The target is acyl-coenzyme A thioesterase THEM4 from Planctomycetota.

Target sequence: MPTCSPSSSHPTQQNTLRDQLHDQCVICSQANPHSLRMRCTLNPDGSVTGNFSPKPHLKGYSNQLHGGILTALLDSAMAQCLLLNNIHAVTATLDVRFRHPAPLTGTYSVTAQCDEHRRTIHRMSAKIIAEGITIVTAKSQFVDVAEK

Starting minibinder sequence: GAAVVLDAGNGWVLVSDTVEVEIEGRTVTMPRPPWVPKSEVSESNLEELLREYADYEYFFDEEGNPVMRLRYKKYPS

Modelled complex:
Amino acid sequence: MPTCSPSSSHPTQQNTLRDQLHDQCVICSQANPHSLRMRCTLNPDGSVTGNFSPKPHLKGYSNQLHGGILTALLDSAMAQCLLLNNIHAVTATLDVRFRHPAPLTGTYSVTAQCDEHRRTIHRMSAKIIAEGITIVTAKSQFVDVAEK
Amino acid sequence: GAAVVLDAGNGWVLVSDTVEVEIEGRTVTMPRPPWVPKSEVSESNLEELLREYADYEYFFDEEGNPVMRLRYKKYPS
């Protein structure tokens, strides 16, 4: 197993993503005070864990966190899992299951892991836990980025 | 409308939108959140990028949970 975090392209292991967003990134001003600042850390088994505290401005309808934000947390955690394991890959498919209403209070725990790797395809899974309950889950296939 | 939700720091950004879809006779509010290249984003093209980069399927699983299945059809070079 690799023992070190190698690359400057790791958004959770480096302040590069935050520097880019704060310096010149018009895109983060569109997300305004609701930027997702979820930074995952690598666990000994190769999975990742991150925390996210919802804010009232991130609600969708009916006092629940926006489904697009839930999807982004899951996809980001799976991407961070690969990046922290020195793998450059992009999402090819993503299945998201919305199991329970997403509360706007408390802290979410987000985890992601690689379930299977064959050739250029990584099958990933992720979940969000709020108040001890798994509220959203995802499964995905990521595909290695080809060099040109 | 559509907005950038996350910047992965590797040249990609996640864009998200909300749509109402009918699944088995029910109207459900679901997301469209593909990754797109940061270099292609402009102030007025996010909705076009959502449709250009991915297809979306919506269904209920066997337990009745709404599912969004996203499949990318384009990758930047």

Every structure described here, and every gain, loss or tie in binding, is computed rather than measured.

## Mutant 1

When Trp35Phe is modeled in the binder, the complex is about as stable as with the starting design, which remains the running best. Trp35, on the binder's third strand, only grazes target Asp75, whereas the smaller phenylalanine rests against target Val26. Binder Ala2 also gains a backbone hydrogen bond to target His66, and binder Met68 reaches target Thr71. New contacts do not necessarily add up to a better design.

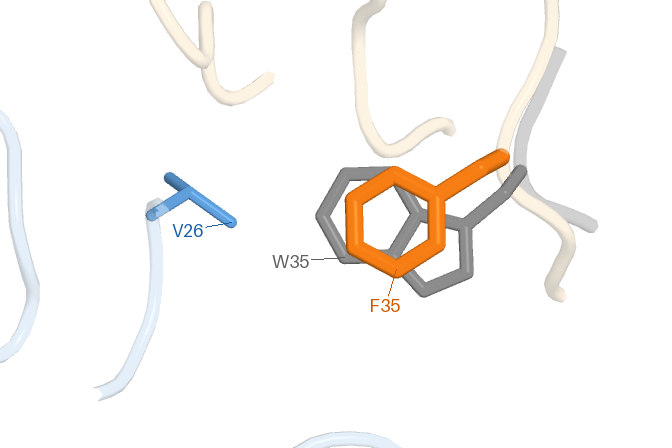
Trp35Phe near target Val26, with the old binder laid onto the new pose; in all close-ups the old side chain is gray, the new one orange and target residues blue. Here and below, any dashes link polar atoms that lie close in one sampled model; a bond that most other predictions lack is treated as absent in the text.

## Mutant 2

Asp61Gln is predicted to bind far more loosely than the running best. Asp61, on the binder's fourth strand, forms a salt bridge with target Arg97. Glutamine is longer and uncharged, and the mutant cannot be placed reliably on the target. Losing the charge pair may contribute, but one substitution cannot separate charge from shape.

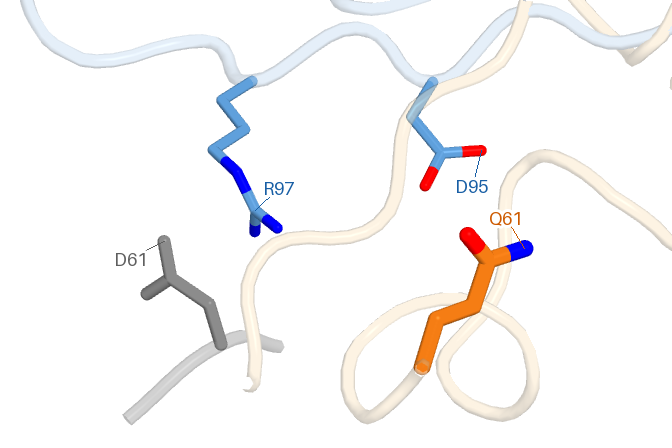
Asp61Gln laid onto the earlier design's pose, beside target Asp95 and Arg97.

## Mutant 3

The next edit is Asn65Glu, and the predicted outcome is a decline in binding. Asn65, on the binder's fifth strand, lies against target Arg99. An acid looks like a natural partner, yet glutamate only brushes target Phe98 and Arg99. Binder Val67 gains contact with target Asp95, but binder Glu63 loses its salt bridge to Arg99, and binder Pro66 its backbone hydrogen bond to Phe98. The longer side chain may unsettle this end of the pairing between binder and target strands.

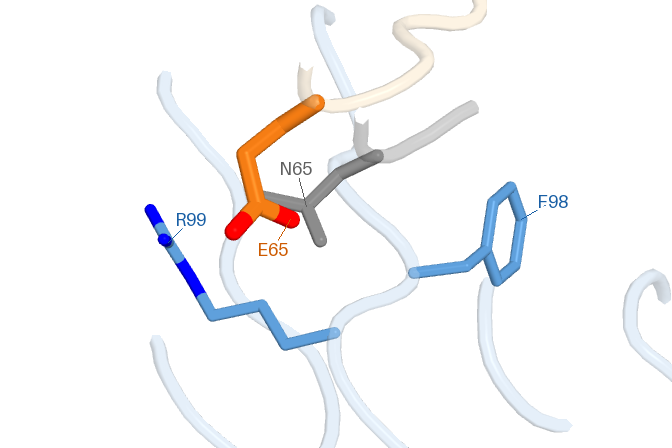
Asn65Glu beside target Phe98 and Arg99.

## Mutant 4

Together, Leu70Arg and Tyr72Trp seem to hurt predicted binding. Both positions lie on the fifth strand and keep their backbone hydrogen bonds, to target Leu94 and Ala92 respectively. Arg70 adds a salt bridge to target Asp75. Trp72 retains tyrosine's contact with target Thr91, hydrogen-bonds to its backbone and also leans on Ala92. These richer contacts do not explain the decline, and neither edit can be blamed individually.

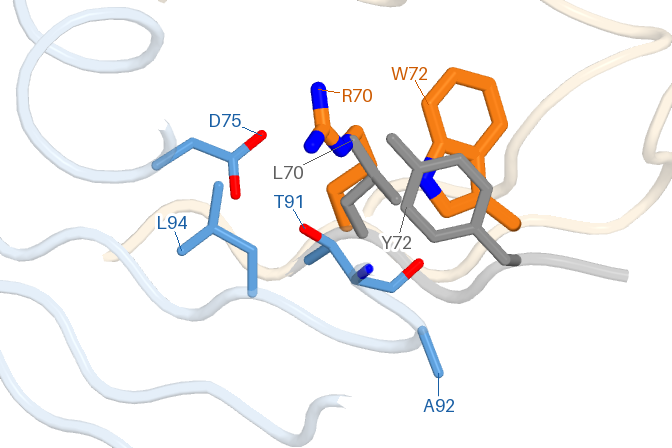
Leu70Arg and Tyr72Trp with target Asp75, Thr91, Ala92 and Leu94.

## Mutant 5

Trp35Phe with Leu70Ile is computed to be roughly binding-neutral. Phe35 again finds target Val26. Ile70 preserves the backbone bond to target Leu94 and adds nonpolar contact with that residue. Nearby, binder Met68 gains target Thr71 and Phe98, while binder Arg71 loses target Thr93. Isoleucine generally suits strands, but this rearrangement brings no clear advantage.

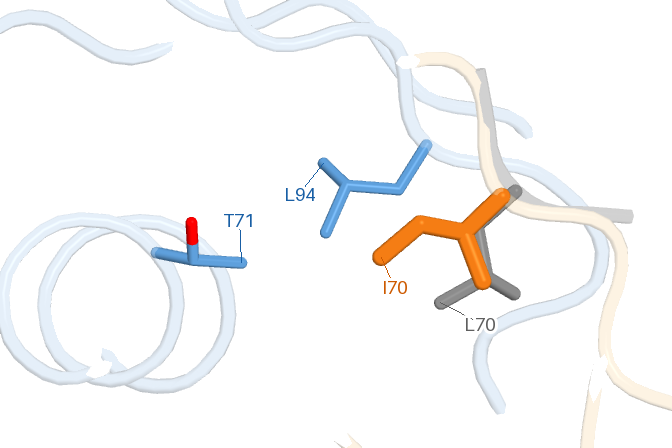
Leu70Ile beside target Thr71 and Leu94.

## Mutant 6

Met68Val in the binder leaves predicted binding essentially as it is. Met68, midway along the fifth strand, touches target Val96 and bonds to it backbone to backbone. Valine keeps both interactions and also meets target Phe98. This nonpolar patch appears to accept either a long, flexible side chain or a short, branched one.

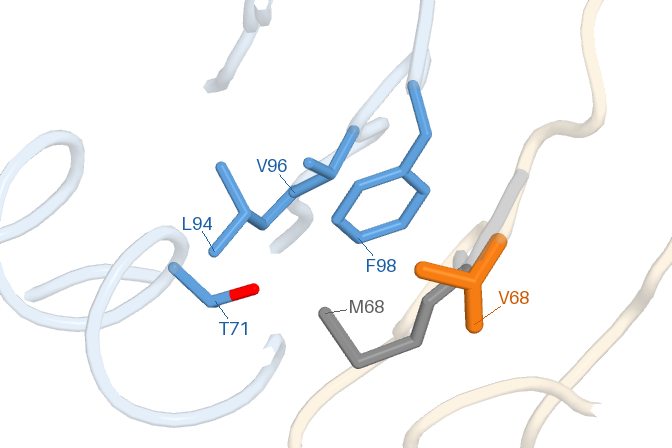
Met68Val among target Thr71, Leu94, Val96 and Phe98.

## Mutant 7

When Asp7Glu and Leu70Asp are modeled together, the complex is strongly destabilized. Asp7, on the first strand, has no lasting target contact, whereas Leu70 pairs with target Leu94. The mutant yields no trustworthy bound arrangement. Aspartate is the likelier culprit, since it favors strands poorly and would put a charge beside a nonpolar residue, but the edits are not tested separately.

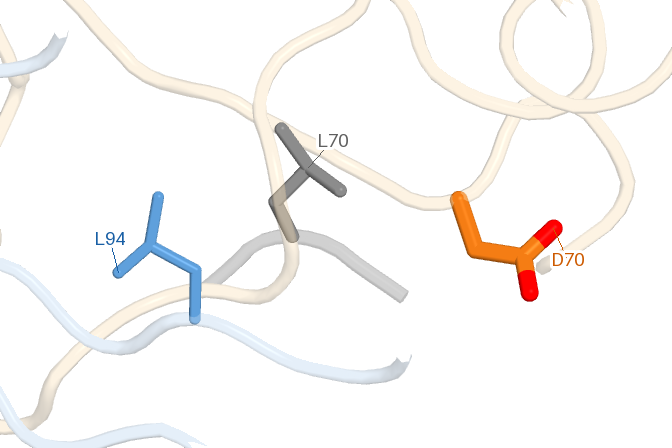
Leu70Asp laid onto the earlier design's pose, beside target Leu94.

## Mutant 8

Val4Pro with Pro31Val is probably looser than the running best, by prediction. Position 4, on the first strand, stays clear of the target, and Val31, on the third, touches target Gly67 and Phe98 just as proline does. Binder Val5 and Leu70 even gain contacts, with target Ile69 and Leu94 respectively. The cost may lie in backbone shape, since proline restricts the chain and lacks an amide hydrogen to donate.

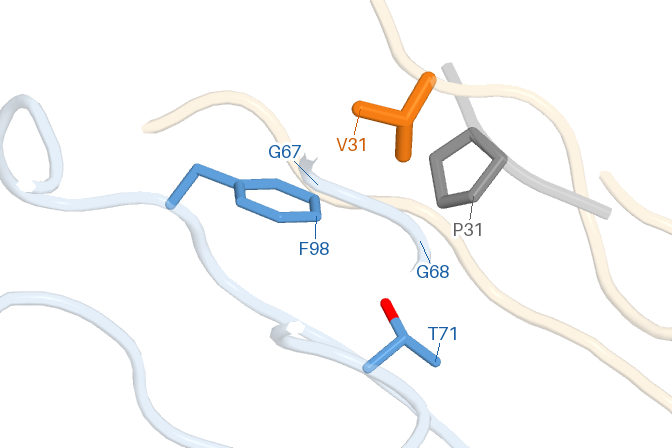
Pro31Val with target Gly67, Gly68, Thr71 and Phe98.

## Mutant 9

The binder receives Ala3Arg, and the predicted outcome is an improvement. Ala3, on the first strand, has no steady partner, while the longer arginine just reaches target Lys59 and His66. Binder Val5 also settles against target Ile69, although that contact appears in mutants 4 and 8 too. The edit alone earns the gain, but such light contacts, with no acidic partner, do not explain it. This mutant becomes the running best.

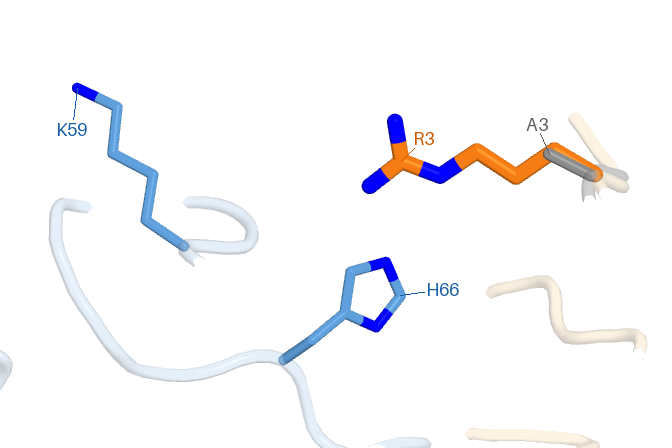
Ala3Arg near target Lys59 and His66, with the old binder laid onto the new pose.

## Mutant 10

Leu70Ile, now added to the Arg3 design, seems to hurt predicted binding. As in mutant 5, isoleucine keeps the backbone bond to target Leu94 and adds contact with it, while binder Met68 gains target Thr71 and Phe98. Nothing in these contacts accounts for the loss.

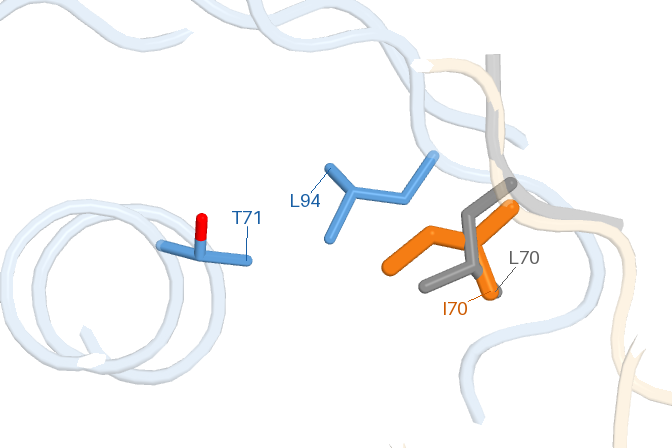
Leu70Ile in the Arg3 design, beside target Thr71 and Leu94.

## Mutant 11

The pair Glu48Arg and Asn65Asp is predicted to be about binding-neutral. Position 48, in the binder's helix, makes no steady target contact with either charge. Asp65 stays against target Arg99 and adds a salt bridge. Aspartate is close to asparagine in size, which may be why it holds a position that the longer glutamate of mutant 3 does not.

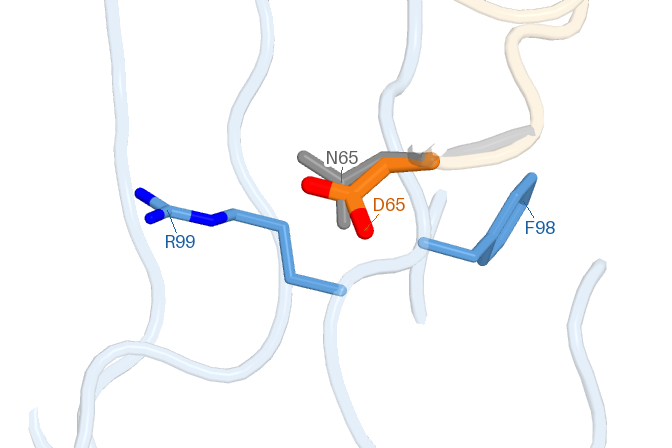
Asn65Asp beside target Phe98 and Arg99.

## Mutant 12

Combining Asn65Asp and Leu70Ile in the binder weakens predicted binding. Asp65 again adds a salt bridge to target Arg99, and Ile70 again nestles against target Leu94. Binder Ala8 also gains contact with target Val26 and a backbone hydrogen bond to target Asn32. The result resembles Leu70Ile alone, so these additions evidently do not offset its cost.

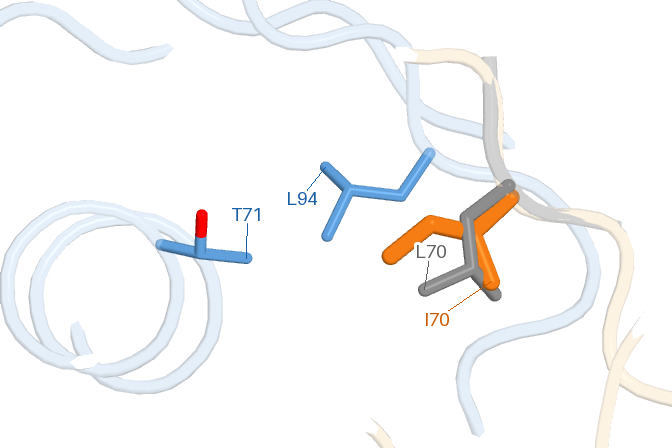
Leu70Ile, made alongside Asn65Asp, with target Thr71 and Leu94.

## Mutant 13

When Pro34Val and Leu70Ile are modeled together, the complex is stabilized. Position 34, on the third strand, has no steady target contact before or after, and Ile70 makes its familiar contacts with target Leu94. What is new lies elsewhere: binder Asn10 hydrogen-bonds to target Ser29, and binder Trp12 rests against target Val26 and Ser29.

Comparison with mutant 10 shows that adding Pro34Val turns a loss into a gain. Removing the proline may let neighboring strands settle against this helical part of the target, though whether that requires Ile70 is untested. Both edits join Arg3 in the new running best.

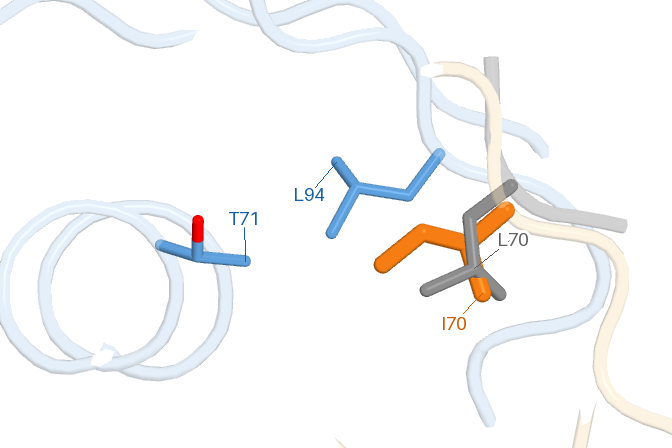
Leu70Ile, made alongside Pro34Val, with target Thr71 and Leu94.

## Mutant 14

Ser44Glu with Asn65Asp is probably indistinguishable from the running best in predicted binding. Position 44, in a loop, stays off the target. Asn65 now touches both target Arg97 and Arg99, and aspartate gives up the first while forming a salt bridge with the second. Once again, this bridge brings no evident benefit.

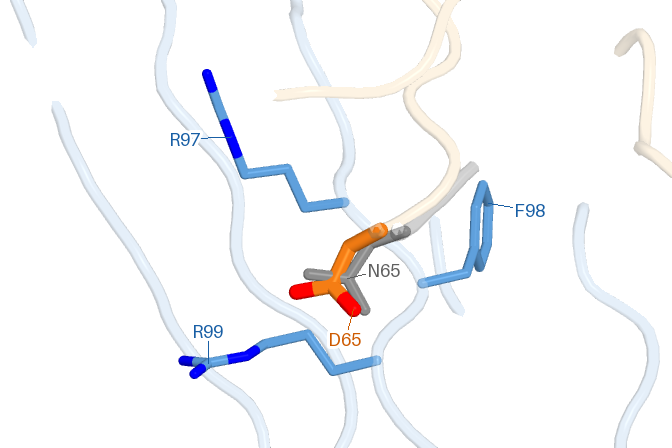
Asn65Asp with target Arg97, Phe98 and Arg99.

## Mutant 15

The next edit is Asp61Ser, and the predicted outcome is little change. Serine still touches target Arg97 but cannot keep aspartate's salt bridge. Binder Glu63 switches its own bridge from target Arg99 to Arg97, and binder Asn65 adds a hydrogen bond to Arg97. The bond between binder Asn10 and target Ser29 is lost.

Charge at position 61 is therefore dispensable in this design, perhaps because neighbors compensate. Glutamine's collapse in mutant 2 may reflect its length, or the earlier background.

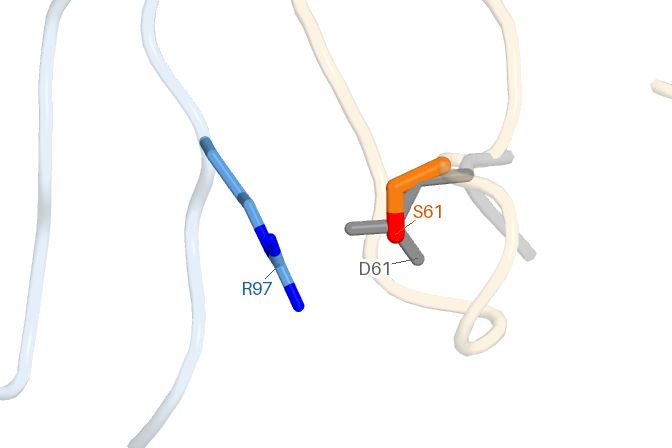
Asp61Ser beside target Arg97.

## Mutant 16

Leu6Arg with Arg69Tyr seems to hurt predicted binding severely. Leu6, on the first strand, normally lies against target Leu36, and Arg69, on the fifth, forms a salt bridge with target Asp95. The mutant has no dependable placement on the target. One edit brings charge to a nonpolar contact and the other removes a charge pair, so either or both could be responsible.

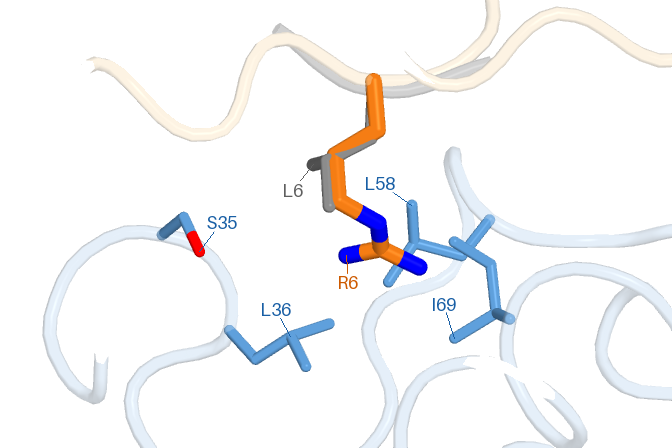
Leu6Arg laid onto the earlier design's pose, with target Ser35, Leu36, Leu58 and Ile69.

## Mutant 17

Asn10Glu with Asp61Asn is a predicted loss for binding. In its loop, Glu10 gives up asparagine's hydrogen bond to target Ser29, while Asn61 loses the salt bridge and only skims target Arg97. Binder Trp12 leaves target Val26 and Ser29, and binder Trp35 also leaves Ser29, as binder Leu6, Ala8 and Trp35 gather around Val26. Mutant 15 tolerates losing the same two polar bonds, so Trp12's displacement or the lack of compensation at Arg97 may matter more.

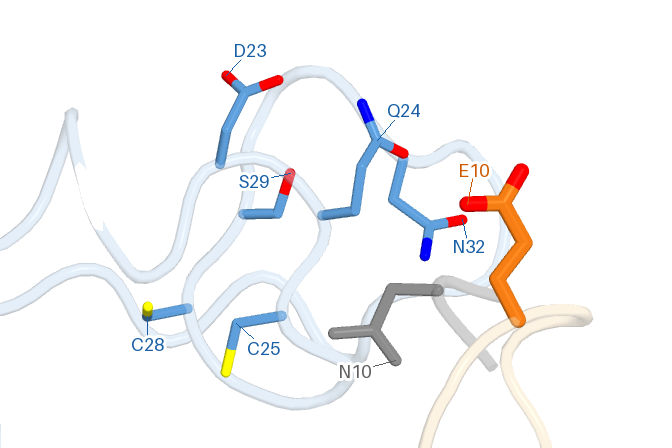
Asn10Glu near target Asp23, Gln24, Cys25, Cys28, Ser29 and Asn32.

## Mutant 18

Leu6Phe and Tyr75Arg in the binder leave predicted binding about as it is. Phe6 keeps leucine's contact with target Leu36 and extends to target Ser35 and Ile69. Arg75, in the loop after the fifth strand, still touches target Val90 but loses tyrosine's hydrogen bond to the backbone of target Thr91. Binder Leu14 and Trp35 gain contacts, while binder Asn10, Trp12 and Trp35 all release target Ser29. A larger nonpolar residue seems acceptable at position 6, although gains and losses could be canceling.

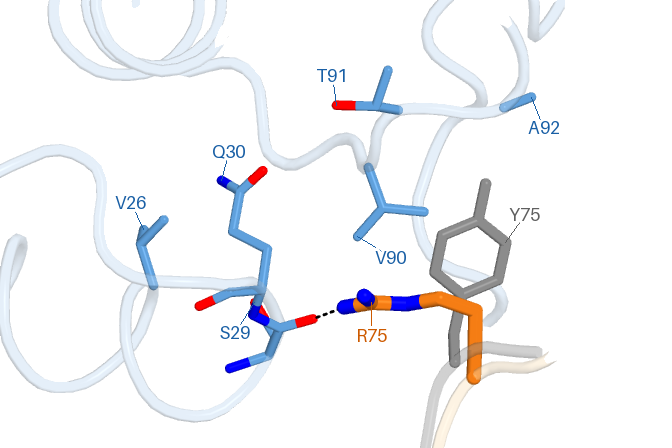
Tyr75Arg with target Val26, Ser29, Gln30, Val90, Thr91 and Ala92.

## Mutant 19

When Tyr75Phe is modeled, the complex is essentially unaffected. Removing the hydroxyl costs the hydrogen bond to the backbone of target Thr91, but the ring lies against target Val90, Thr91 and Ala92. That hydrogen bond appears expendable, at least when other contact remains.

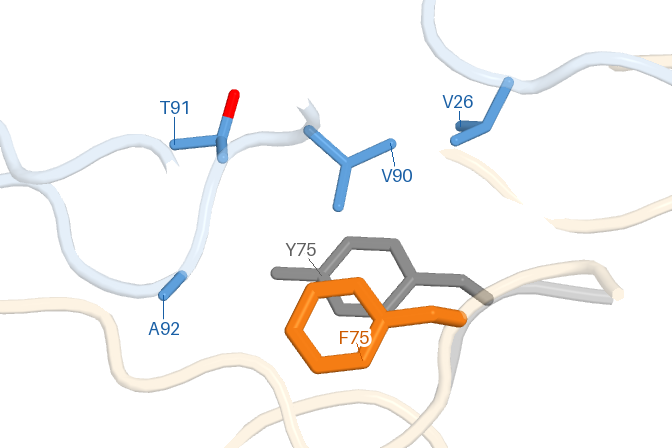
Tyr75Phe with target Val26, Val90, Thr91 and Ala92.

## The overall best design

Mutant 13 is the overall best, carrying Ala3Arg, Pro34Val and Leu70Ile. It is predicted to bind far better than the starting design, with a confidently modeled interface.

Final sequence: GARVVLDAGNGWVLVSDTVEVEIEGRTVTMPRPVWVPKSEVSESNLEELLREYADYEYFFDEEGNPVMRIRYKKYPS

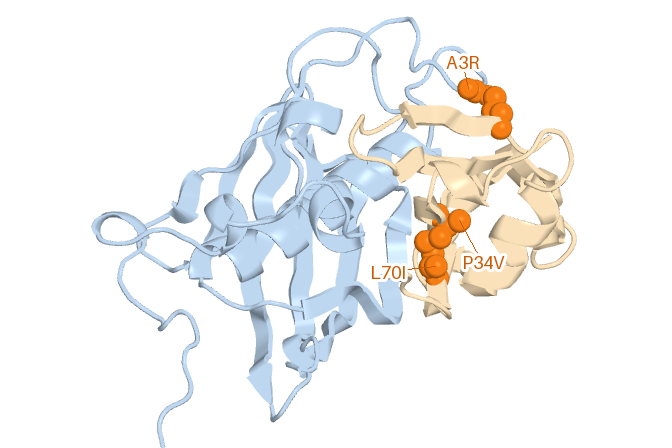
The whole final complex, with the target pale blue, the binder pale orange and side chains that differ from the start as orange spheres.

## What this target wants

The predictions favor a binder strand paired along the target's strand, with backbone hydrogen bonds from binder Pro66, Met68, Ile70 and Tyr72 to target Phe98, Val96, Leu94 and Ala92. Methionine or valine suits position 68. Position 70 does best when nonpolar, with isoleucine favored only alongside Val34.

Charged partners flank this pairing: binder Arg69 meets target Asp95, and binder Asp61 and Glu63 meet target Arg97 and Arg99. Short polar side chains are the safer choices here, namely aspartate or serine at binder position 61 and asparagine or aspartate at 65.

Beyond that strand, the models favor leucine or phenylalanine at binder position 6 against target Leu36, binder Pro31 against target Gly67 and Phe98, and binder Trp12 against target Val26 and Ser29. Arg3 and Val34 help despite little or no direct contact, while position 75 is permissive.

The predictions argue against Gln61 and Glu65 in the binder. From paired edits only, they also caution against charge at positions 6, 10 or 70, proline at 4, and replacing Arg69. An extra contact or salt bridge is not, by itself, a sign of tighter predicted binding.